A single tryptophan lies in the site studied here, on a helix of a DUF1937 domain-containing protein from Desulfovibrionaceae. An antibody Fv rests a leucine and a phenylalanine against it, while its other loops meet nearby tyrosines, glycines and glutamates.

The target sequence is: MVRRIYLASPYTSPDEIQCICRYGQVCLMTAQLLREGHLVFSPIAHSHPLAGYGLPVEFEFWQRHCLSFLETWATDLWVLTLWGWEDSRGVNAEIEFARQRGLPVSLINLLGQTEPYHV

The starting antibody is: VH: EVQLVESGGGLVQPGGSLRLSCAASGFTFSFFWIHWVRQAPGKGLEWVASIFPDTGVIYYADSVKGRFTISADTSKNTAYLQMNSLRAEDTAVYYCARTTVLDFEGNNEYWGQGTLVTVSS VL: DIQMTQSPSSLSASVGDRVTITCRASQSIIGSLAWYQQKPGKAPKLLIYSATSLRSGVPSRFSGSRSGTDFTLTISSLQPEDFATYYCQQKYSYPWTFGQGTKVEIK

Predicted complex (target, then binder):
């Protein structure tokens, strides 16, 4: 069965360099996974360019939209373990949603290595 | 450490022009919206214009559309509000503010101190 | 355009009072609402973002709540530094719109 991966990652930081790096890193990982033949949705890679067209910037707006993909489309939740991911409001909400629905959760590092995440 | 400093306010006659500047420090204009919000004396807050410098996407309030132009010079880390055909009702303190494209933690909104524009004969 | 109807326009209160300010949006804005505090001669200060979330460094006596298109800012025990004008703002769509403000004065 082809995996449909919801790729969660942290973004928001008071440090603009960290935001730029986090966005670039999830885009790179999304591209790598697509080249390997996975089906991937990254909420950050999706929402970041759209938010620059005047959409709300707040969590509640994007949570509703992005979680619809996690709820109805995704077979797996993968978390890109960028520095500080454990404290991300968005990532923690996505993990909790997946746990309640019995969706498999895995961590993926910058080298593309995956491991199961037991919640 | 993040600062926004408005300048360029002053007294101008109706029909005149004025250019406001919003100089930014402690950040660069990557992934940030810059906004102008004004407040007439004794009145509430009114949004004026916004720009996302990365893409050049711009929005204006109807009350200023066609008369005001928002712009940004990323090399100078400065945003501008060019105000033409000024009217008495444009008299206000003009603030610039910054928001990010995504702000799930609410820590990325900052405001300047404001600059006063007075339109009077 | 989304209209923000804020009430009351002013109120008088004593230190220690519980203060409630309401804001109603003319259509759904989900949770894209902010509350600001403004003192004379100063820029607005963001207190509450996303309708209910307290900005870092804002005292815990401030809280925000949402019921549909009705939004509330509450100060649980008013302090001397809280006498100011408060604004709600929707950030759901352009044009961004503010409530008309609520001036909180010492009784």
């Amino acid at each position: 069965m082809v995996r449909r991966i919801y790729l969660a990652s942290p973004y928001t930081s008071p440090d603009e360099i960290q935001c730029i790096c986090r966005y670039g890193q999830v885009c790179l990982m999304t591209a790598q996974l697509l080249r390997e033949g996975h089906l991937v949705f990254s909420p950050i890679a999706h929402s970041h360019p759209l938010a620059g067209y005047g959409l709300p910037v707040e969590f509640e707006f994007w949570q509703r939209h992005c979680l619809s993909f996690l709820e109805t489309w995704a077979t797996d939740l993968w978390v890109l373990t960028l520095w500080g991911w454990e404290d991300s409001r968005g990532v923690n909400a996505e993990i909790e949603f997946a746990r309640q629905r019995g969706l498999p959760v895995s961590l993926i590092n910058l080298l593309g290595q995956t491991e199961p995440y037991h919640v | 450490e993040v600062q926004l400093v408005e300048s360029g306010g002053g007294l101008v006659q109706p029909g005149g022009s004025l250019r406001l500047s919003c100089a930014a420090s402690g950040f660069t204009f990557s992934f940030f919206w810059i906004h102008w919000v004004r407040q007439a004396p004794g009145k509430g807050l009114e949004w004026v214009a916004s720009i996302f410098p990365d893409t050049g996407v711009i929005y204006y309030a109807d009350s200023v559309k066609g008369r005001f132009t928002i712009s940004a010079d990323t090399s100078k880390n400065t945003a501008y509000l060019q105000m033409n055909s000024l009217r008495a009702e444009d008299t206000a303190v003009y603030y610039c503010a910054r928001t990010t494209v995504l702000d799930f933690e609410g820590n990325n909104e900052y405001w300047g101190q404001g600059t006063l524009v007075t339109v009077s004969s | 355009d989304i209209q923000m109807t804020q009430s009351p326009s002013s109120l008088s209160a004593s230190v220690g009072d519980r203060v409630t300010i309401t804001c109603r949006a003319s259509q759904s804005i989900i949770g894209s609402l902010a509350w600001y505090q403004q003192k004379p001669g100063k820029a607005p200060k963001l207190l509450i973002y996303s309708a209910t979330s307290l900005r870092s460094g804002v005292p815990s006596r401030f809280s925000g709540s949402r019921s549909g298109t009705d939004f509330t800012l509450t100060i649980s025990s008013l302090q001397p530094e809280d006498f100011a004008t408060y604004y709600c703002q929707q950030k759901y769509s352009y044009p961004w719109t503010f409530g008309q403000g609520t001036k909180v004065e010492i009784k």

All structures and binding changes here are computer predictions, not measurements. Each mutant is built on the template, meaning the best design so far, and compared with it. Antibody residues are marked VH or VL, unmarked residues belong to the target, and numbering is sequential along each chain.

Begin with VH W33L in CDR-H1, where the tryptophan hydrogen-bonds to the backbone of Ala51 and lies across Gly52, Tyr53 and Gly54. The predicted interaction loses strength against the template. The leucine cannot be placed reliably, but it lacks both the hydrogen-bond donor and the flat ring that probably suit this exposed backbone.

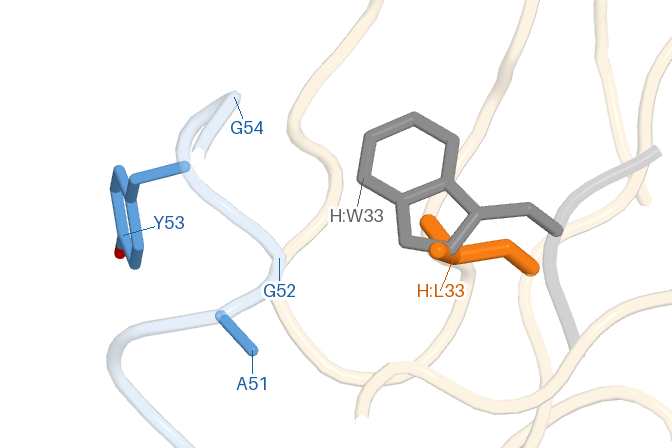
VH W33L beside Ala51 to Gly54, with the old side chain gray, the new one orange and target residues blue. Only one of the repeated predictions is pictured each time, with dashes for its possible hydrogen bonds; the text goes by what most predictions agree on, which may be fewer bonds.

VH V101T + VL Y49E changes a CDR-H3 valine resting on His48 and Ala51, and a framework tyrosine that grazes Arg89. Introduced into the template, the pair produces a loss in predicted binding. The resulting geometry is uncertain. Burying a hydroxyl could be costly, as could adding negative charge near an acidic site.

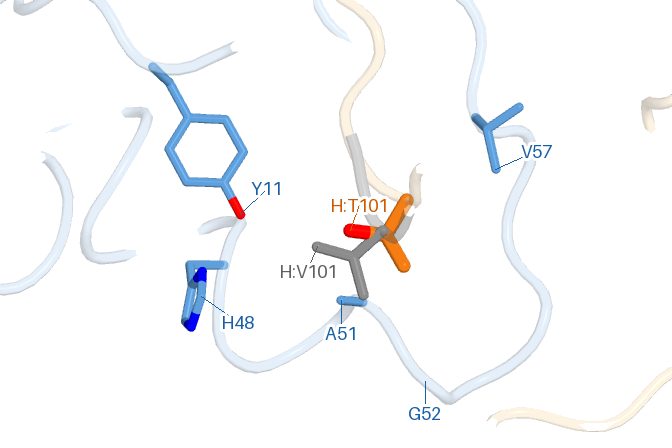
VH V101T with target residues Tyr11, His48 and Ala51.

In CDR-L1, VL I30L reshapes a side chain that leans on Glu60. As modeled, it appears to leave binding essentially unaffected. The leucine also reaches Phe61, and the backbone of VL Gly31 bonds to Glu60, yet these extra contacts bring no clear benefit. The template keeps its isoleucine.

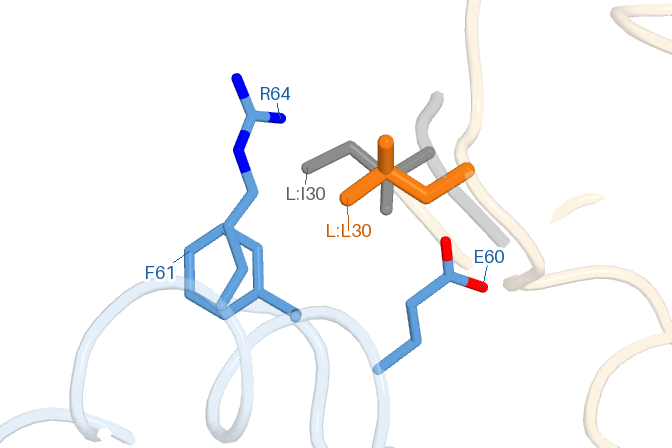
VL I30L near target residues Glu60, Phe61 and Arg64.

Consider VH F32H + L102W. The CDR-H1 phenylalanine touches Glu16, and the CDR-H3 leucine sits among Tyr11, His48 and Trp62. Predicted affinity is neither clearly raised nor lowered, so the template stands. The histidine hydrogen-bonds to Glu16 and the tryptophan adds Ser47 and Ala51, but VH Val101 leaves His48 and VH Phe104 lets go of Thr12 and Trp62. These gains and losses may cancel.

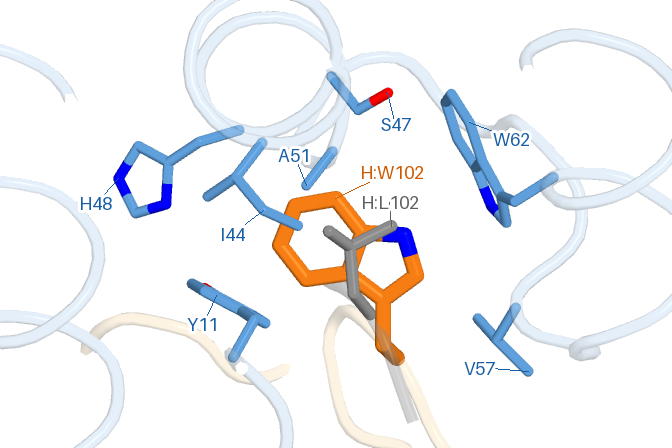
VH L102W among target residues Tyr11, Ser47, His48, Ala51 and Trp62.

VL S50Y replaces a CDR-L2 serine that touches Glu58 and hydrogen-bonds to Glu60. Set against the template, its computed affinity comes out behind. No dependable structure emerges, though a tyrosine may simply be too large to stand in for serine here.

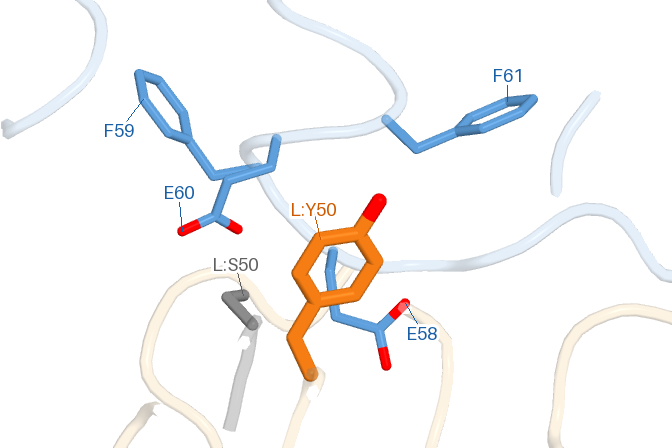
VL S50Y beside the target stretch from Glu58 to Phe61.

VH F32Y adds a hydroxyl to the ring that lies against Glu16. This mutant's modeled interaction is weaker than the template's. A hydroxyl could in principle bond to a glutamate, but the new ring's position is unresolved, and contacts offer no explanation.

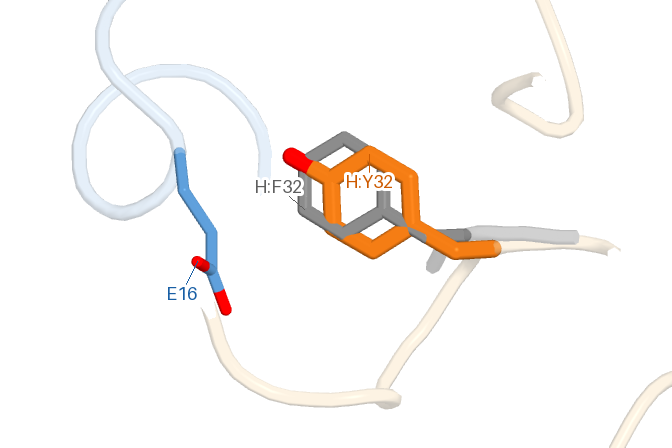
VH F32Y next to target residue Glu16.

VH F31D + VL I30Y alters the CDR-H1 ring covering Ile20, Tyr23 and His48, along with the isoleucine beside Glu60. Together the edits produce a large loss in predicted binding, with neither side chain reliably located. Putting a charge against a largely nonpolar patch is a plausible cause, although the VL edit may contribute.

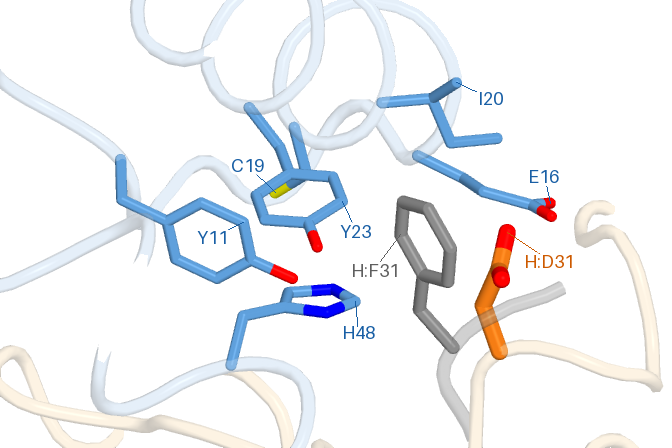
VH F31D with target residues Ile20, Tyr23 and His48.

In VH F27P + VL Y94W, the old CDR-H1 phenylalanine only brushes Glu16, while the CDR-L3 tyrosine rests on Gly54. The modeled pair appears to impair binding. Its contacts are uncertain, but proline might distort its loop, or tryptophan might crowd its neighbors.

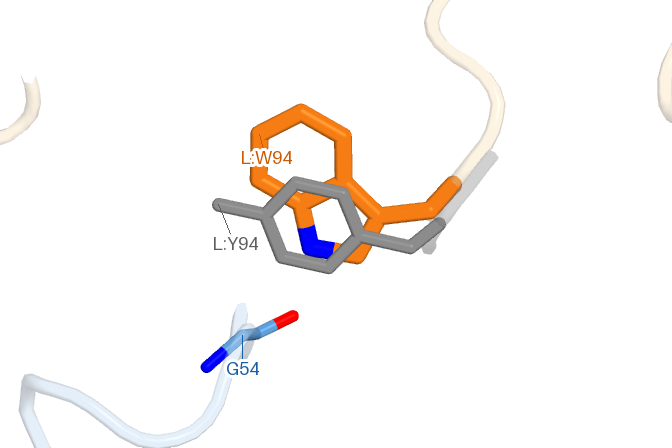
VL Y94W next to target residue Gly54.

Take VL Y94F + W96L, which changes that same tyrosine over Gly54 and a CDR-L3 tryptophan with no lasting target contact. Predicted affinity is lowered, and no trustworthy arrangement is found. The hydroxyl may matter, or the tryptophan may support the loops from behind, as residues at the junction of VH and VL often do.

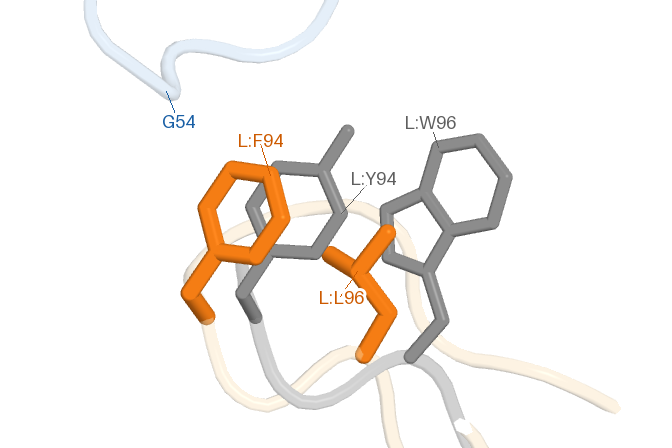
VL Y94F + W96L with target residue Gly54.

VH T28V + F31Y edits a CDR-H1 threonine that bonds to Glu16 through both backbone and side chain, plus the ring on Ile20, Tyr23 and His48. Its expected affinity falls behind the template's. The new contacts are unknown, but valine cannot make the side-chain bond, and a tyrosine hydroxyl may fit the nonpolar patch poorly.

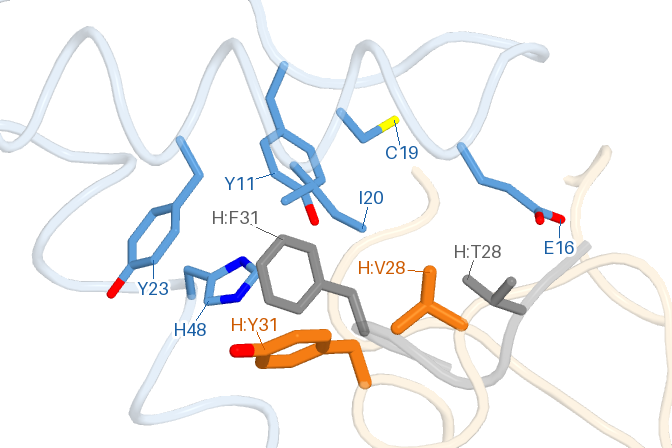
VH T28V + F31Y near target residues Glu16, Ile20, Tyr23 and His48.

VH T100F replaces a CDR-H3 threonine that scarcely reaches Tyr11 and Val57. The predicted interaction gains strength over the template. The ring settles against Tyr11, Glu16, Cys19 and Ile20, while VH Arg98 gains a salt bridge to Glu16 and VH Thr55 a bond to the Gly52 backbone. Hydrogen bonds to Glu16, Val57 and Thr12 are lost, so filling this underused, mostly nonpolar space seems to outweigh them. This mutant becomes the template.

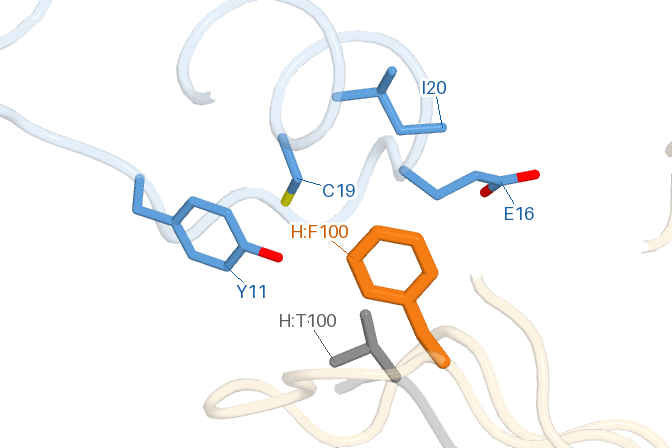
VH T100F with target residues Tyr11, Glu16, Cys19 and Ile20.

VH F52Y + VL I30L changes a CDR-H2 ring on Gly52 and the isoleucine that now touches Glu60 and Phe61. Introduced into the template, the pair produces a gain in predicted binding, and both edits are carried forward. Each residue keeps the same partners, so contacts do not explain the gain. VL I30L was neutral alone, but on an earlier template, which leaves the credit unsettled.

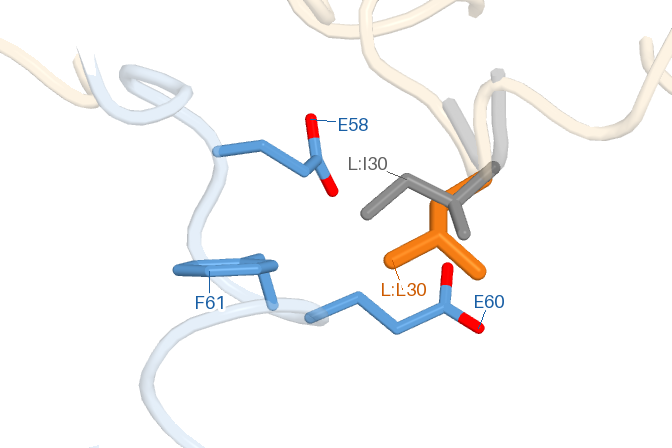
VL I30L beside target residues Glu58, Glu60 and Phe61.

VH Y52M exchanges the new tyrosine on Gly52 for a flexible chain. In the model, it appears to impair binding. Methionine still touches Gly52, and VH Thr55 now leans there too. A flat ring probably covers a glycine better, even when the partner is unchanged.

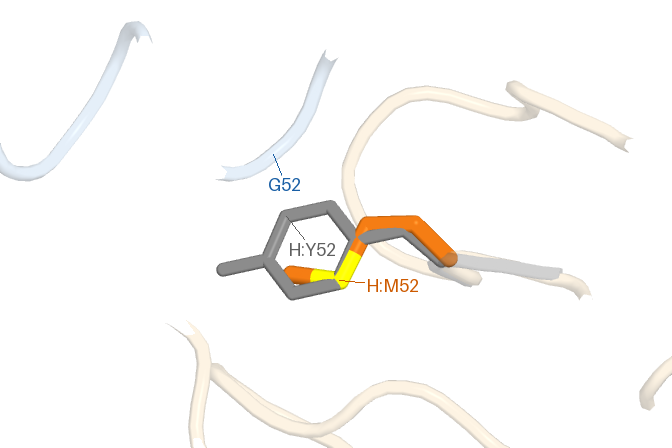
VH Y52M next to target residue Gly52.

Consider VH R98K + L102H in CDR-H3. The arginine pairs with Glu16, and the leucine contacts Tyr11, Ser47, Ala51 and Trp62. Predicted affinity is sharply lowered. Lysine preserves the salt bridge, but histidine gives up Ser47 and Ala51, and VH Phe100 slips off Glu16 and Ile20. Looser packing along the loop is a likely cause, and either edit could be responsible.

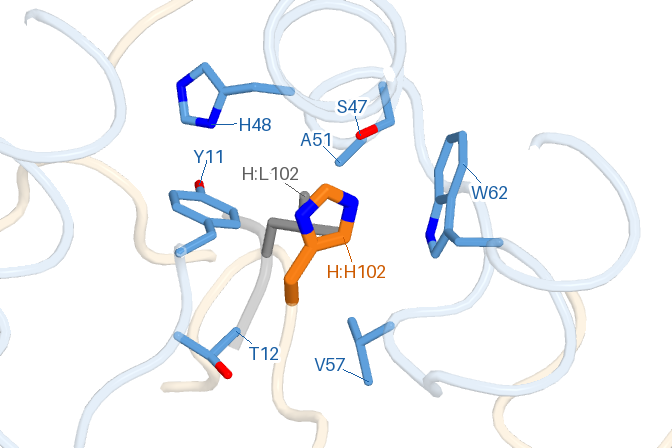
VH L102H among target residues Tyr11, Ser47, Ala51 and Trp62.

VH F32Y + F100L changes two rings that touch Glu16, the second also lying on Cys19 and Ile20. Its computed affinity comes out ahead, making it the new template. The tyrosine stays on Glu16, and the leucine meets Tyr11 and Cys19. VH Thr28 regains its hydrogen bonding to Glu16 and VH Phe31 reaches Tyr11, although the VH Arg98 salt bridge and some VH Phe104 packing disappear. Since VH F32Y alone was unfavorable earlier, either the leucine drives the gain or the tyrosine's effect depends on its neighbors.

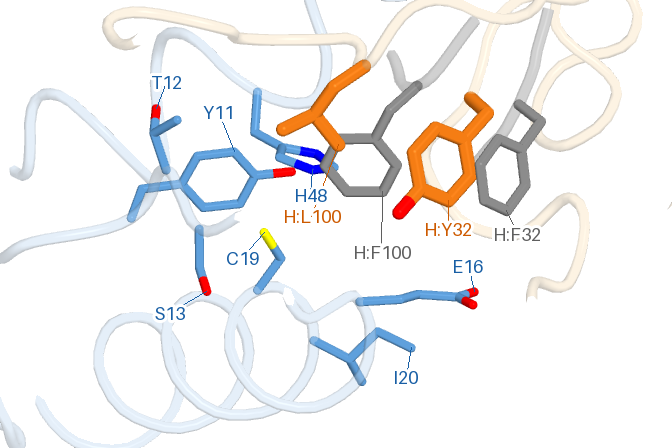
VH F32Y + F100L with target residues Tyr11, Glu16, Cys19 and Ile20.

VH F31M + VL Y94R replaces the ring now surrounded by Tyr11, Cys19, Ile20, Tyr23 and His48, and the tyrosine over Gly54. The modeled interaction loses much of its strength against the template. Methionine misses Tyr23, arginine hardly meets Gly54, and VH Leu100 parts from Cys19. Losing either aromatic face could account for the drop.

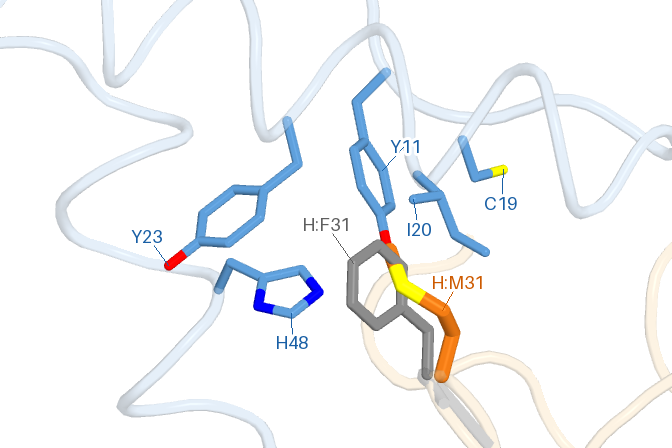
VH F31M among target residues Tyr11, Cys19, Ile20, Tyr23 and His48.

VH F27H + VL S50V alters two residues that only skim the target, at Glu16 and Glu58 respectively. The pair produces a loss in predicted binding. Histidine bonds to Glu16, valine rests on Glu58 and the VH Arg98 salt bridge returns, but VH Thr28 loses its side-chain bond to Glu16. The new partners may be displacing a better one.

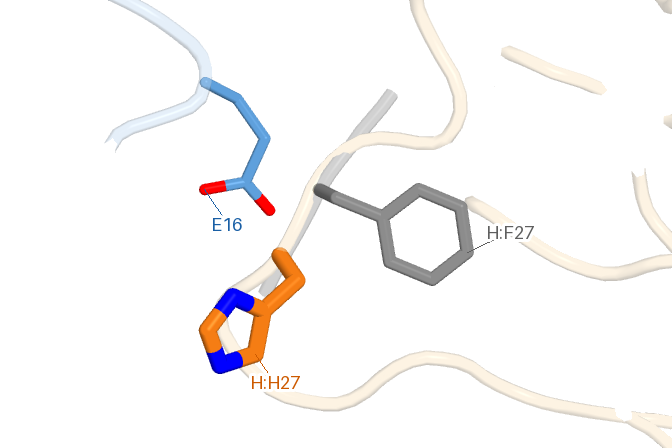
VH F27H next to target residue Glu16.

The best design overall carries VH F32Y + F52Y + T100L and VL I30L. It is predicted to bind far better than the starting antibody, with moderate confidence in the modeled interface.

Its sequence is: VH: EVQLVESGGGLVQPGGSLRLSCAASGFTFSFYWIHWVRQAPGKGLEWVASIYPDTGVIYYADSVKGRFTISADTSKNTAYLQMNSLRAEDTAVYYCARTLVLDFEGNNEYWGQGTLVTVSS VL: DIQMTQSPSSLSASVGDRVTITCRASQSILGSLAWYQQKPGKAPKLLIYSATSLRSGVPSRFSGSRSGTDFTLTISSLQPEDFATYYCQQKYSYPWTFGQGTKVEIK

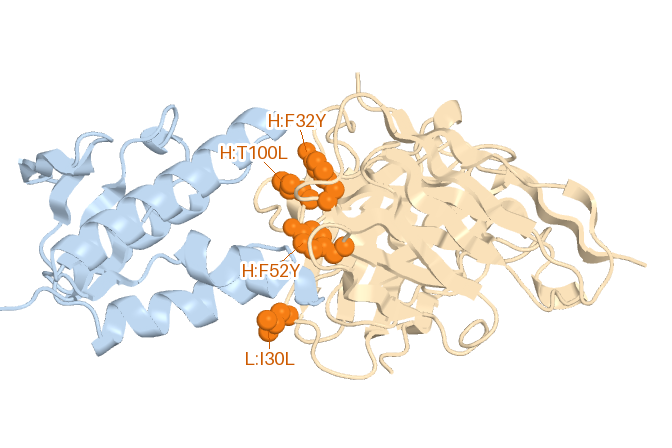
The final complex, with the target pale blue, the antibody pale orange and side chains that differ from the start as orange spheres.

Against this target, the predictions favor nonpolar cover for the surface running from Cys19 and Ile20 past Tyr11 and His48 to Trp62. That means phenylalanine at VH 31, leucine or phenylalanine rather than threonine at VH 100, and VH Val101, VH Leu102 and VH Phe104 alongside. Over Gly52 to Gly54 they favor flat rings, namely VH Trp33, VH Tyr52 and VL Tyr94. The glutamates at the edges take polar partners: VH Thr28 for Glu16, VL Ser32 for Glu58, and VL Arg66 and the VL Gly31 backbone for Glu60. Several of these preferences rest only on paired edits or on the final model's contacts.

The predictions argue against charged or polar replacements in the nonpolar center, flexible chains in place of the rings over glycine, and a bulky ring at VL 50. They also give little reward for new contacts that come at the expense of a well-placed neighbor, so each side chain is best judged together with the loop around it.